# Interface edits in a minibinder against a Ralstonia ferredoxin

Target, the ferredoxin component of the naphthalene 1,2-dioxygenase/salicylate 5-hydroxylase systems of Ralstonia sp.: MTQNWIDAACLDDIPEGDVVGVKVNGKEIALYEVEGEIYATDNLCTHGAARMSDGFLEGREIECPLHQGRFDVCTGKALCTPLTKDIKTYPVKIENMRVMLKME

Starting minibinder, 92 residues: SEEIERLAREAESELRRIKVIFKFFLKLGPDMIEEQEIILSIIKGYLDRAEYLLNYLKENDPDFDREMEEEYFFMYGLYEILYERWLERANQ

Co-folded model of the target and the binder:
């Protein structure tokens, strides 16, 4: 399977200490700014219906707005009940003020 | 003290969390009665925790930020309005 670095957003469009949703190759992705670093996960909660970009980011933890489930945005690991599945993460790099994602 | 400063930051975080959840509540469709009830219950819980933190800070922090208390009362009032409107929709 081929993975490519794909341009997802301008770095300046990522709110400090917050999350934004973008669409990359038809897929909804959440981008997070945490202490100067950018992280990326699927935007849809693993239980469906809710978007991480509508949630509450504090530190490295994103809280789903509907089920209050939390994920570590760096690892995608589900951190509390009722979540049982981790959320997919994507490698990120910054080139020329652009946020690049490594996607399949 | 370090504990007072930590609790003040926690209170600020709680108030920010309440604002995020209100914004999400307003995105719910009018037919999503059960989801609306769940979210209102969550908001009430956060408001109760914020009240506890702010009351403690008010009594123990000589530099207590009264703007946080004003923000709390504003959001509590908004909660009451949204709850009453939800009750009206739920009873139709």
């Amino acid at each position: 399977m081929t993975q490519n670095w794909i341009d997802a957003a301008c770095l300046d469009d990522i709110p400090e200490g917050d999350v934004v949703g973008v669409k990359v190759n038809g897929k909804e992705i959440a981008l997070y700014e945490v202490e100067g670093e950018i992280y990326a996960t699927d935007n849809l909660c693993t239980h469906g219906a809710a978007r991480m970009s509508d949630g509450f980011l504090e530190g490295r933890e994103i809280e789903c707005p509907l089920h209050q489930g939390r994920f570590d945005v760096c690892t995608g690991k589900a951190l509390c009940t009722p979540l049982t599945k981790d959320i997919k993460t994507y490698p990120v790099k910054i080139e020329n003020m652009r946020v690049m994602l490594k996607m399949e | 003290s370090e504990e007072i400063e930590r609790l003040a930051r926690e209170a600020e975080s709680e108030l920010r969390r309440i604002k995020v959840i209100f914004k999400f509540f307003l995105k719910l469709g009018p037919d999503m009665i059960e989801e609306q009830e769940i979210i209102l219950s969550i908001i009430k819980g956060y408001l109760d925790r914020a009240e506890y933190l702010l009351n403690y800070l008010k009594e123990n922090d000589p530099d207590f930020d009264r703007e946080m208390e004003e923000e709390y009362f504003f959001m509590y009032g908004l909660y009451e309005i949204l709850y009453e409107r939800w009750l009206e929709r739920a009873n139709q």

The target site combines acidic residues (Asp54, Glu58, Glu63), a nonpolar patch (Gly55, Phe56, Pro65, Leu66) and the polar His67 and Gln68. The binder meets it with helices 1 and 2. All structures and binding effects here are computed, not measured. Each mutant is made from, and compared with, the parent, the best binder up to that point.

## 1. p.Glu35Phe

Binder Glu35, in helix 2, has no consistent target contact. The p.Glu35Phe mutant shows reduced predicted binding. It cannot be placed reliably on the target, and contacts do not explain the loss. The parent stays.

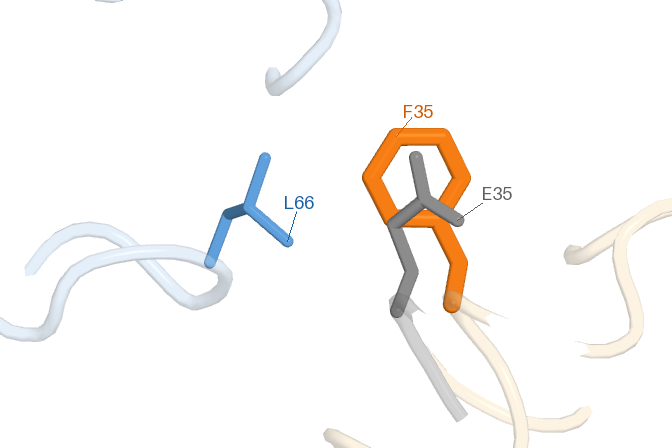
The p.Glu35Phe edit, with the old side chain in gray, the new one in orange and target Leu66 in blue. Each close-up shows one of several predicted models, with close polar atoms joined by dashes; only those that persist from model to model count as bonds in the text.

## 2. p.Arg16Ile + p.Val20Tyr

In binder helix 1, Arg16 rests on target Phe56 and forms a salt bridge with Glu58, while Val20 covers target Gly55 and Phe56. Relative to the parent, these edits are predicted to reduce affinity sharply and are dropped. No dependable pose emerges. Lost charge pairing or crowding by tyrosine could be responsible.

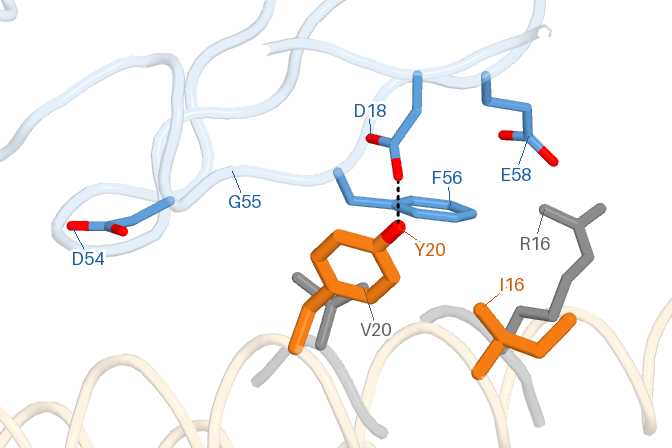
The p.Arg16Ile + p.Val20Tyr edits with target Gly55, Phe56 and Glu58.

## 3. p.Ile42Asn

Binder Ile42, in helix 2, lies against target Gln68. In brief, the prediction for p.Ile42Asn is far better, and this mutant becomes the parent. Asn42 keeps the same contact. A compact amide probably suits this polar neighbor better than a branched hydrocarbon does.

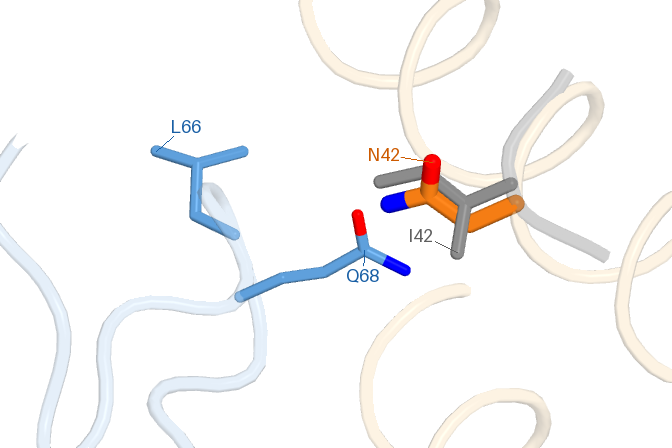
The p.Ile42Asn edit with target Leu66 and Gln68.

## 4. p.Arg16Leu + p.Tyr46Thr

Binder Arg16 pairs with target Glu58, and Tyr46, in binder helix 2, hydrogen-bonds to target Glu63 and Gln68. The mutant shows weaker modelled binding and is set aside. Leu16 only grazes target Phe56, as Thr46 does target Gln68. Binder Arg17 also loses its bridge to target Glu58. These losses may outweigh a new hydrogen bond from binder Asn42 to the target Leu66 backbone.

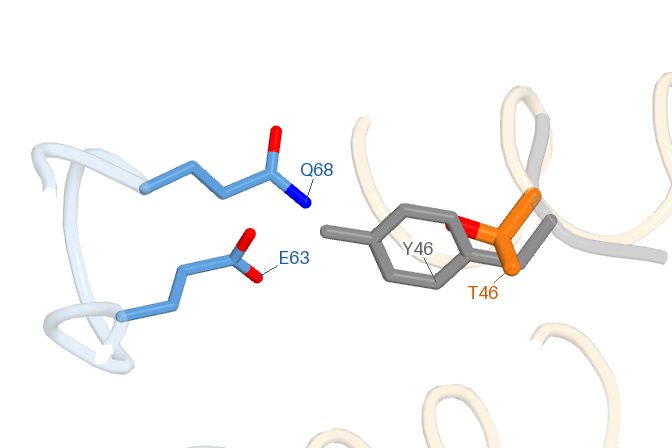
The p.Tyr46Thr edit with target Glu63 and Gln68.

## 5. p.Asn42Tyr

Binder Asn42 sits against target Gln68. Compared with the parent, p.Asn42Tyr is expected to lower affinity, so asparagine stays. Tyr42 keeps the contact and hydrogen-bonds to the target Leu66 backbone, but binder Tyr46 loses its bond to target Glu63. The large ring may disturb neighboring interactions.

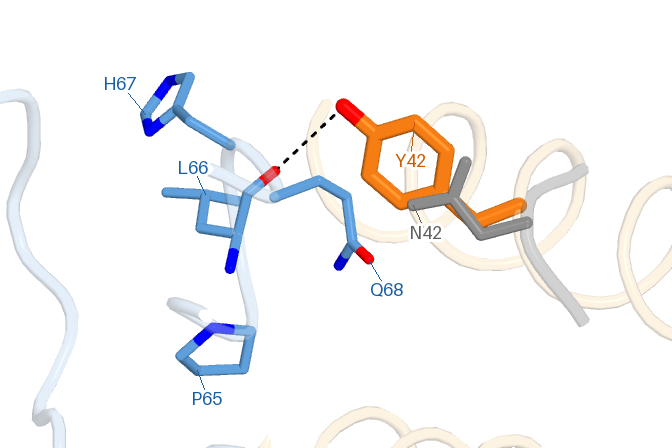
The p.Asn42Tyr edit with target Pro65, Leu66, His67 and Gln68.

## 6. p.Ile38Leu

Binder Ile38, in helix 2, brushes target Leu66 and His67. In a word, the prediction for p.Ile38Leu is neutral, and the parent is retained. Leu38 makes the same faint contacts, while binder Asn42 gains a hydrogen bond to target Gln68. This peripheral position seems to accept either isomer.

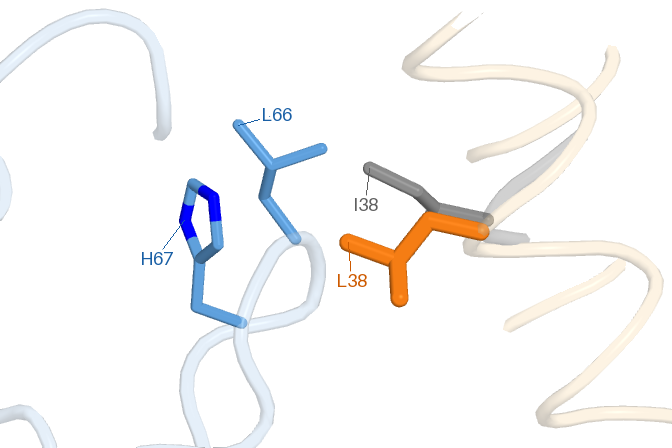
The p.Ile38Leu edit with target Leu66 and His67.

## 7. p.Arg16Leu + p.Arg17Leu

Both arginines, in binder helix 1, pair with target Glu58. Arg17 also bridges to target Glu63 and leans on Phe56. The mutant shows greatly reduced predicted binding and is discarded. Its placement is uncertain, plausibly because leucines cannot complement the target's carboxylates.

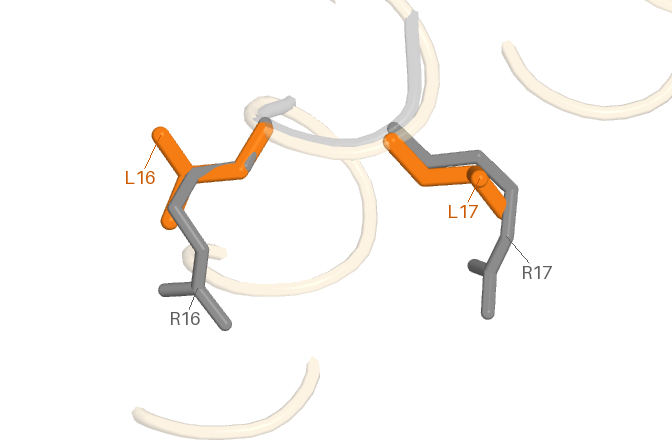
The p.Arg16Leu + p.Arg17Leu edits, with the parent binder superimposed on the mutant's pose.

## 8. p.Arg17Asn

Binder Arg17 spans target Phe56, Glu58 and Glu63. Against the parent, p.Arg17Asn is predicted to weaken affinity severely, so arginine stays. No reliable complex results. Asparagine is short and neutral, which suggests that this position needs reach, positive charge or both.

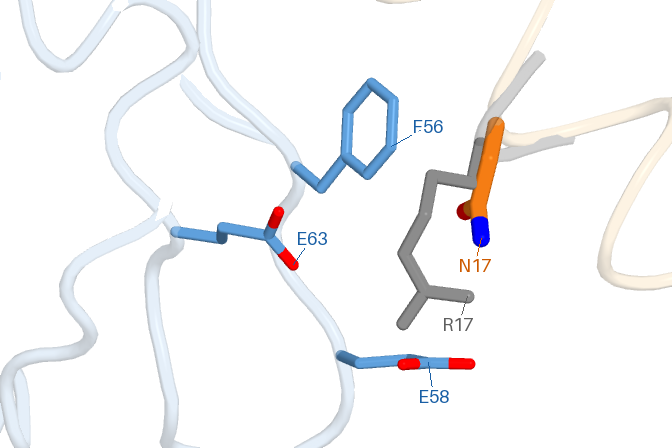
The p.Arg17Asn edit with target Phe56, Glu58 and Glu63.

## 9. p.Phe24Lys + p.Gly29Ser

Binder Phe24, in helix 1, lies across target Asp54, Pro65 and Leu66. Gly29, in a binder loop, has no stable target contact. The computed verdict on this pair is far worse, and neither edit is kept. The binding mode is unresolved. Loss of aromatic packing is a likely cause, though an effect on the loop cannot be excluded.

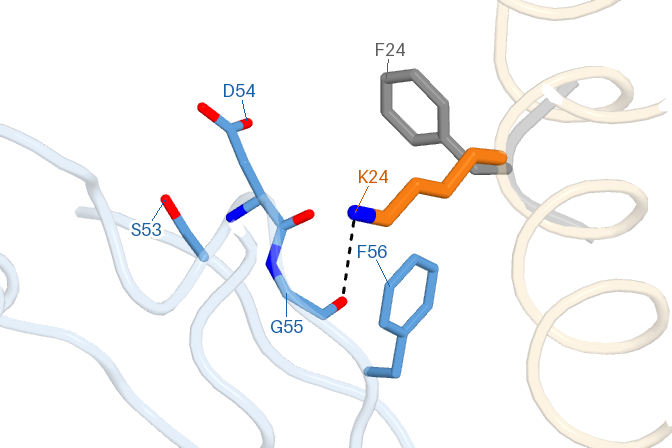
The p.Phe24Lys edit with target Ser53, Asp54, Gly55 and Phe56, the parent binder superimposed on the mutant's pose.

## 10. p.Val20Lys + p.Phe24Gln

Binder Val20 covers target Gly55 and Phe56, and binder Phe24 meets target Asp54, Pro65 and Leu66. The mutant shows much weaker modelled binding, leaving the parent in place. It has no well-defined pose. Two polar side chains probably cover the nonpolar patch poorly, but their separate effects are unknown.

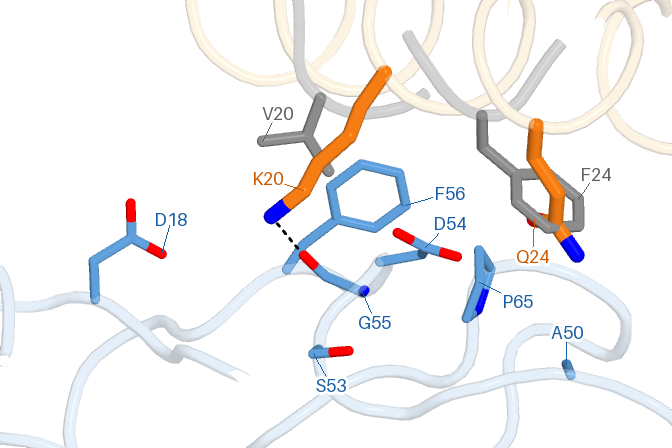
The p.Val20Lys + p.Phe24Gln edits with target Asp54, Gly55, Phe56 and Pro65.

## 11. p.Ser13Ala + p.Tyr46Thr

Binder Ser13, in helix 1, hydrogen-bonds to target Glu58, as binder Tyr46 does to target Glu63 and Gln68. Relative to the parent, the pair is predicted to reduce affinity and is dropped. Ala13 merely skims target Phe56 and Glu58, and Thr46 makes no lasting contact. The missing hydrogen bonds at either position could contribute.

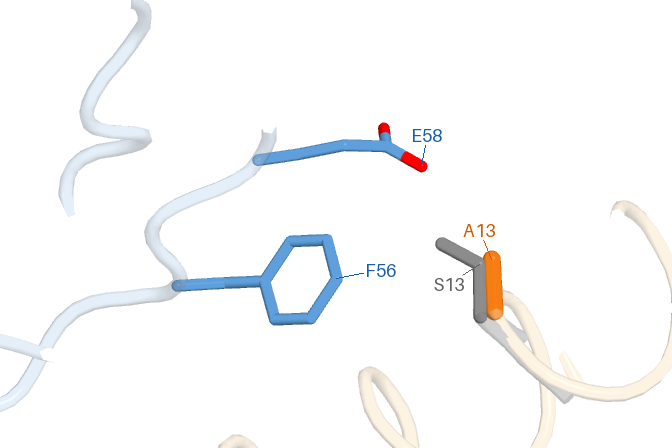
The p.Ser13Ala edit with target Phe56 and Glu58.

## 12. p.Ser13Phe

Binder Ser13 offers its hydroxyl to target Glu58. In short, p.Ser13Phe is predicted to be far worse, and serine stays. Phe13 presses on that glutamate without a hydrogen bond. Binder Phe24 gains contact with target Ala50, and binder Tyr46 settles against target Gln68 but loses its bond to Glu63. A bulky ring beside the carboxylate may shift the interface.

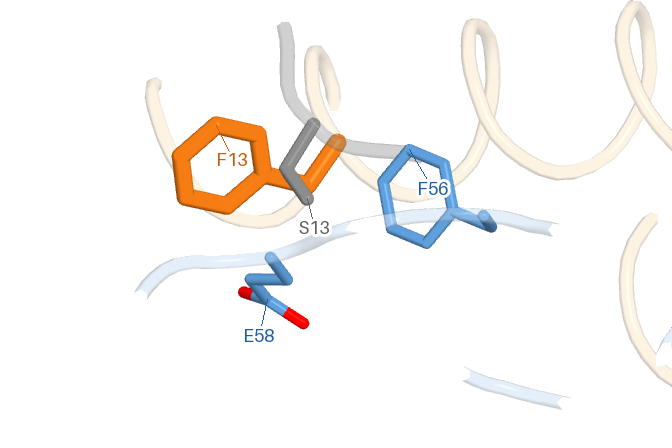
The p.Ser13Phe edit with target Phe56 and Glu58.

## 13. p.Ser13Ala

Here binder Ser13, the partner of target Glu58, becomes alanine with no accompanying edit. The mutant shows reduced predicted binding and is not kept. Ala13 scarcely reaches target Phe56 and Glu58. Target Leu66 loses contact with binder Phe24 but gains a backbone hydrogen bond from binder Asn42, and binder Ile38 closes on target Leu66 and His67. Both small and large replacements fare worse, so the serine hydroxyl probably matters.

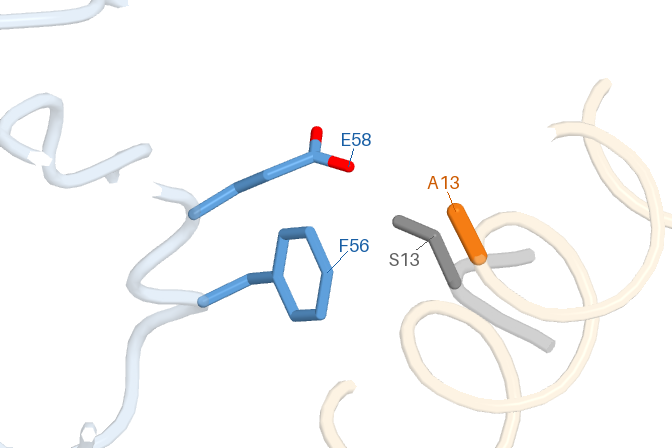
The single p.Ser13Ala edit with target Phe56 and Glu58.

## 14. p.Ile21Gln + p.Tyr46Thr

Binder Ile21, in helix 1, lightly touches target Pro65, and binder Tyr46 bonds to target Glu63 and Gln68. Compared with the parent, the pair is predicted to enhance affinity, and both edits are carried forward. Gln21 grazes target Gln68, and Thr46 has no persistent contact. Binder Ile38 now rests on target Leu66, whose backbone hydrogen-bonds to binder Asn42. Helix 2 may sit more favorably, although neither edit can be credited alone.

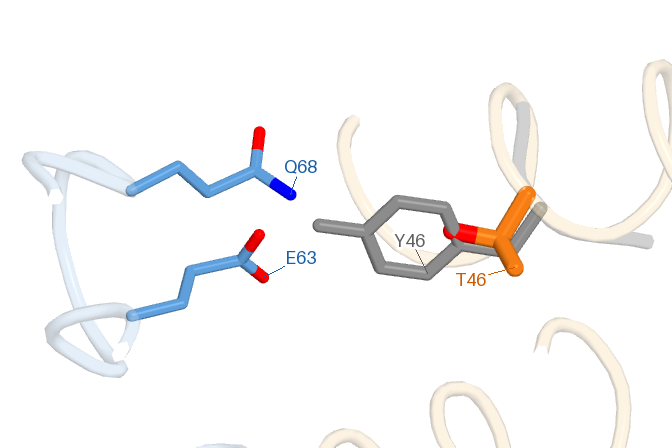
The p.Tyr46Thr edit with target Glu63 and Gln68.

## 15. p.Val20Ile

Binder Val20 fits against target Gly55 and Phe56. In a word, the computed outcome of p.Val20Ile is worse, so valine stays. Ile20 retains only the contact with target Phe56. The space near the target backbone may be too tight for an extra carbon.

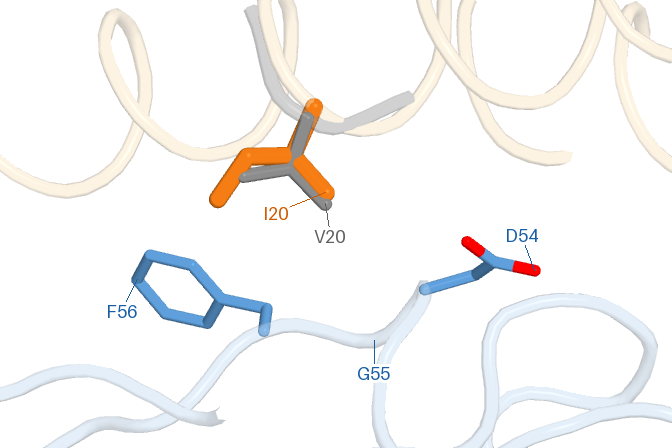
The p.Val20Ile edit with target Asp54, Gly55 and Phe56.

## 16. p.Ile39Val

Binder Ile39, in helix 2, lies against target Leu66. The p.Ile39Val mutant shows improved predicted binding and becomes the parent. Val39 only brushes target Pro65 and Leu66. The smaller side chain may let its neighbors settle around this loop, but its own contacts do not explain the gain.

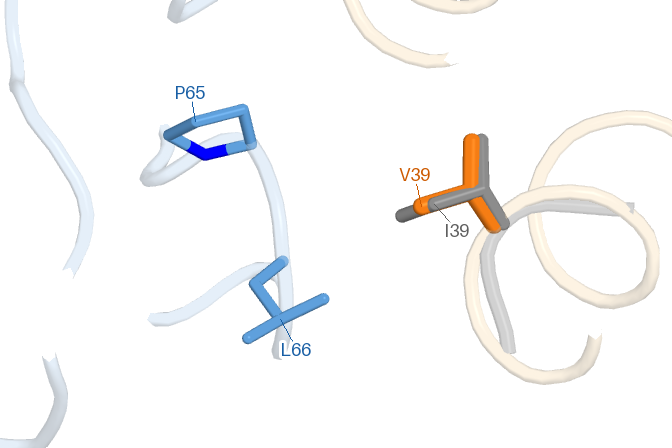
The p.Ile39Val edit with target Pro65 and Leu66.

## Final design and target preferences

The best design carries p.Ile21Gln + p.Ile39Val + p.Ile42Asn + p.Tyr46Thr. It is predicted to bind far better than the start, with a confidently modelled interface.

Final sequence: SEEIERLAREAESELRRIKVQFKFFLKLGPDMIEEQEIVLSNIKGTLDRAEYLLNYLKENDPDFDREMEEEYFFMYGLYEILYERWLERANQ

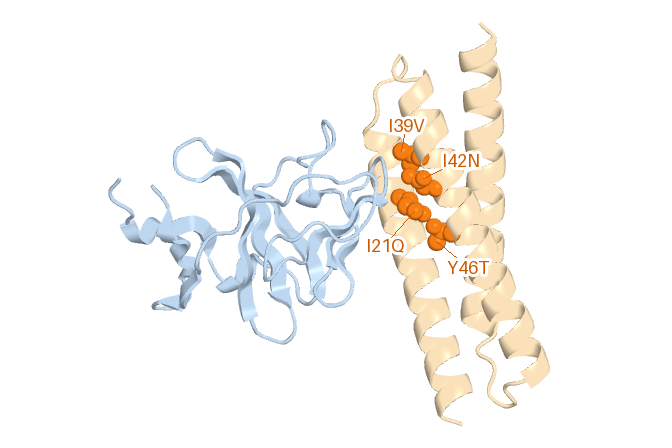
The whole final complex, with the target in pale blue, the binder in pale orange and side chains that differ from the start as orange spheres.

On binder helix 1, the predictions favor a small hydrogen-bond donor, Ser13, for target Glu58, and a long cation, Arg17, for target Glu58 and Glu63. Compact Val20 and aromatic Phe24 cover the target's nonpolar patch. Binder Arg16 rests on target Phe56, and binder Lys27 pairs with target Asp54, although no mutant isolates positions 16, 24 or 27.

On helix 2, they favor modest side chains around target Leu66 and Gln68: polar Asn42, small nonpolar Val39, and isoleucine or leucine at 38, with Glu35 retained. Binder Thr46 is favored only alongside Gln21 in this series. The predictions disfavor aromatic rings at binder positions 13, 35 and 42, added bulk at 20, removal of Arg17, and polar replacements over the nonpolar patch.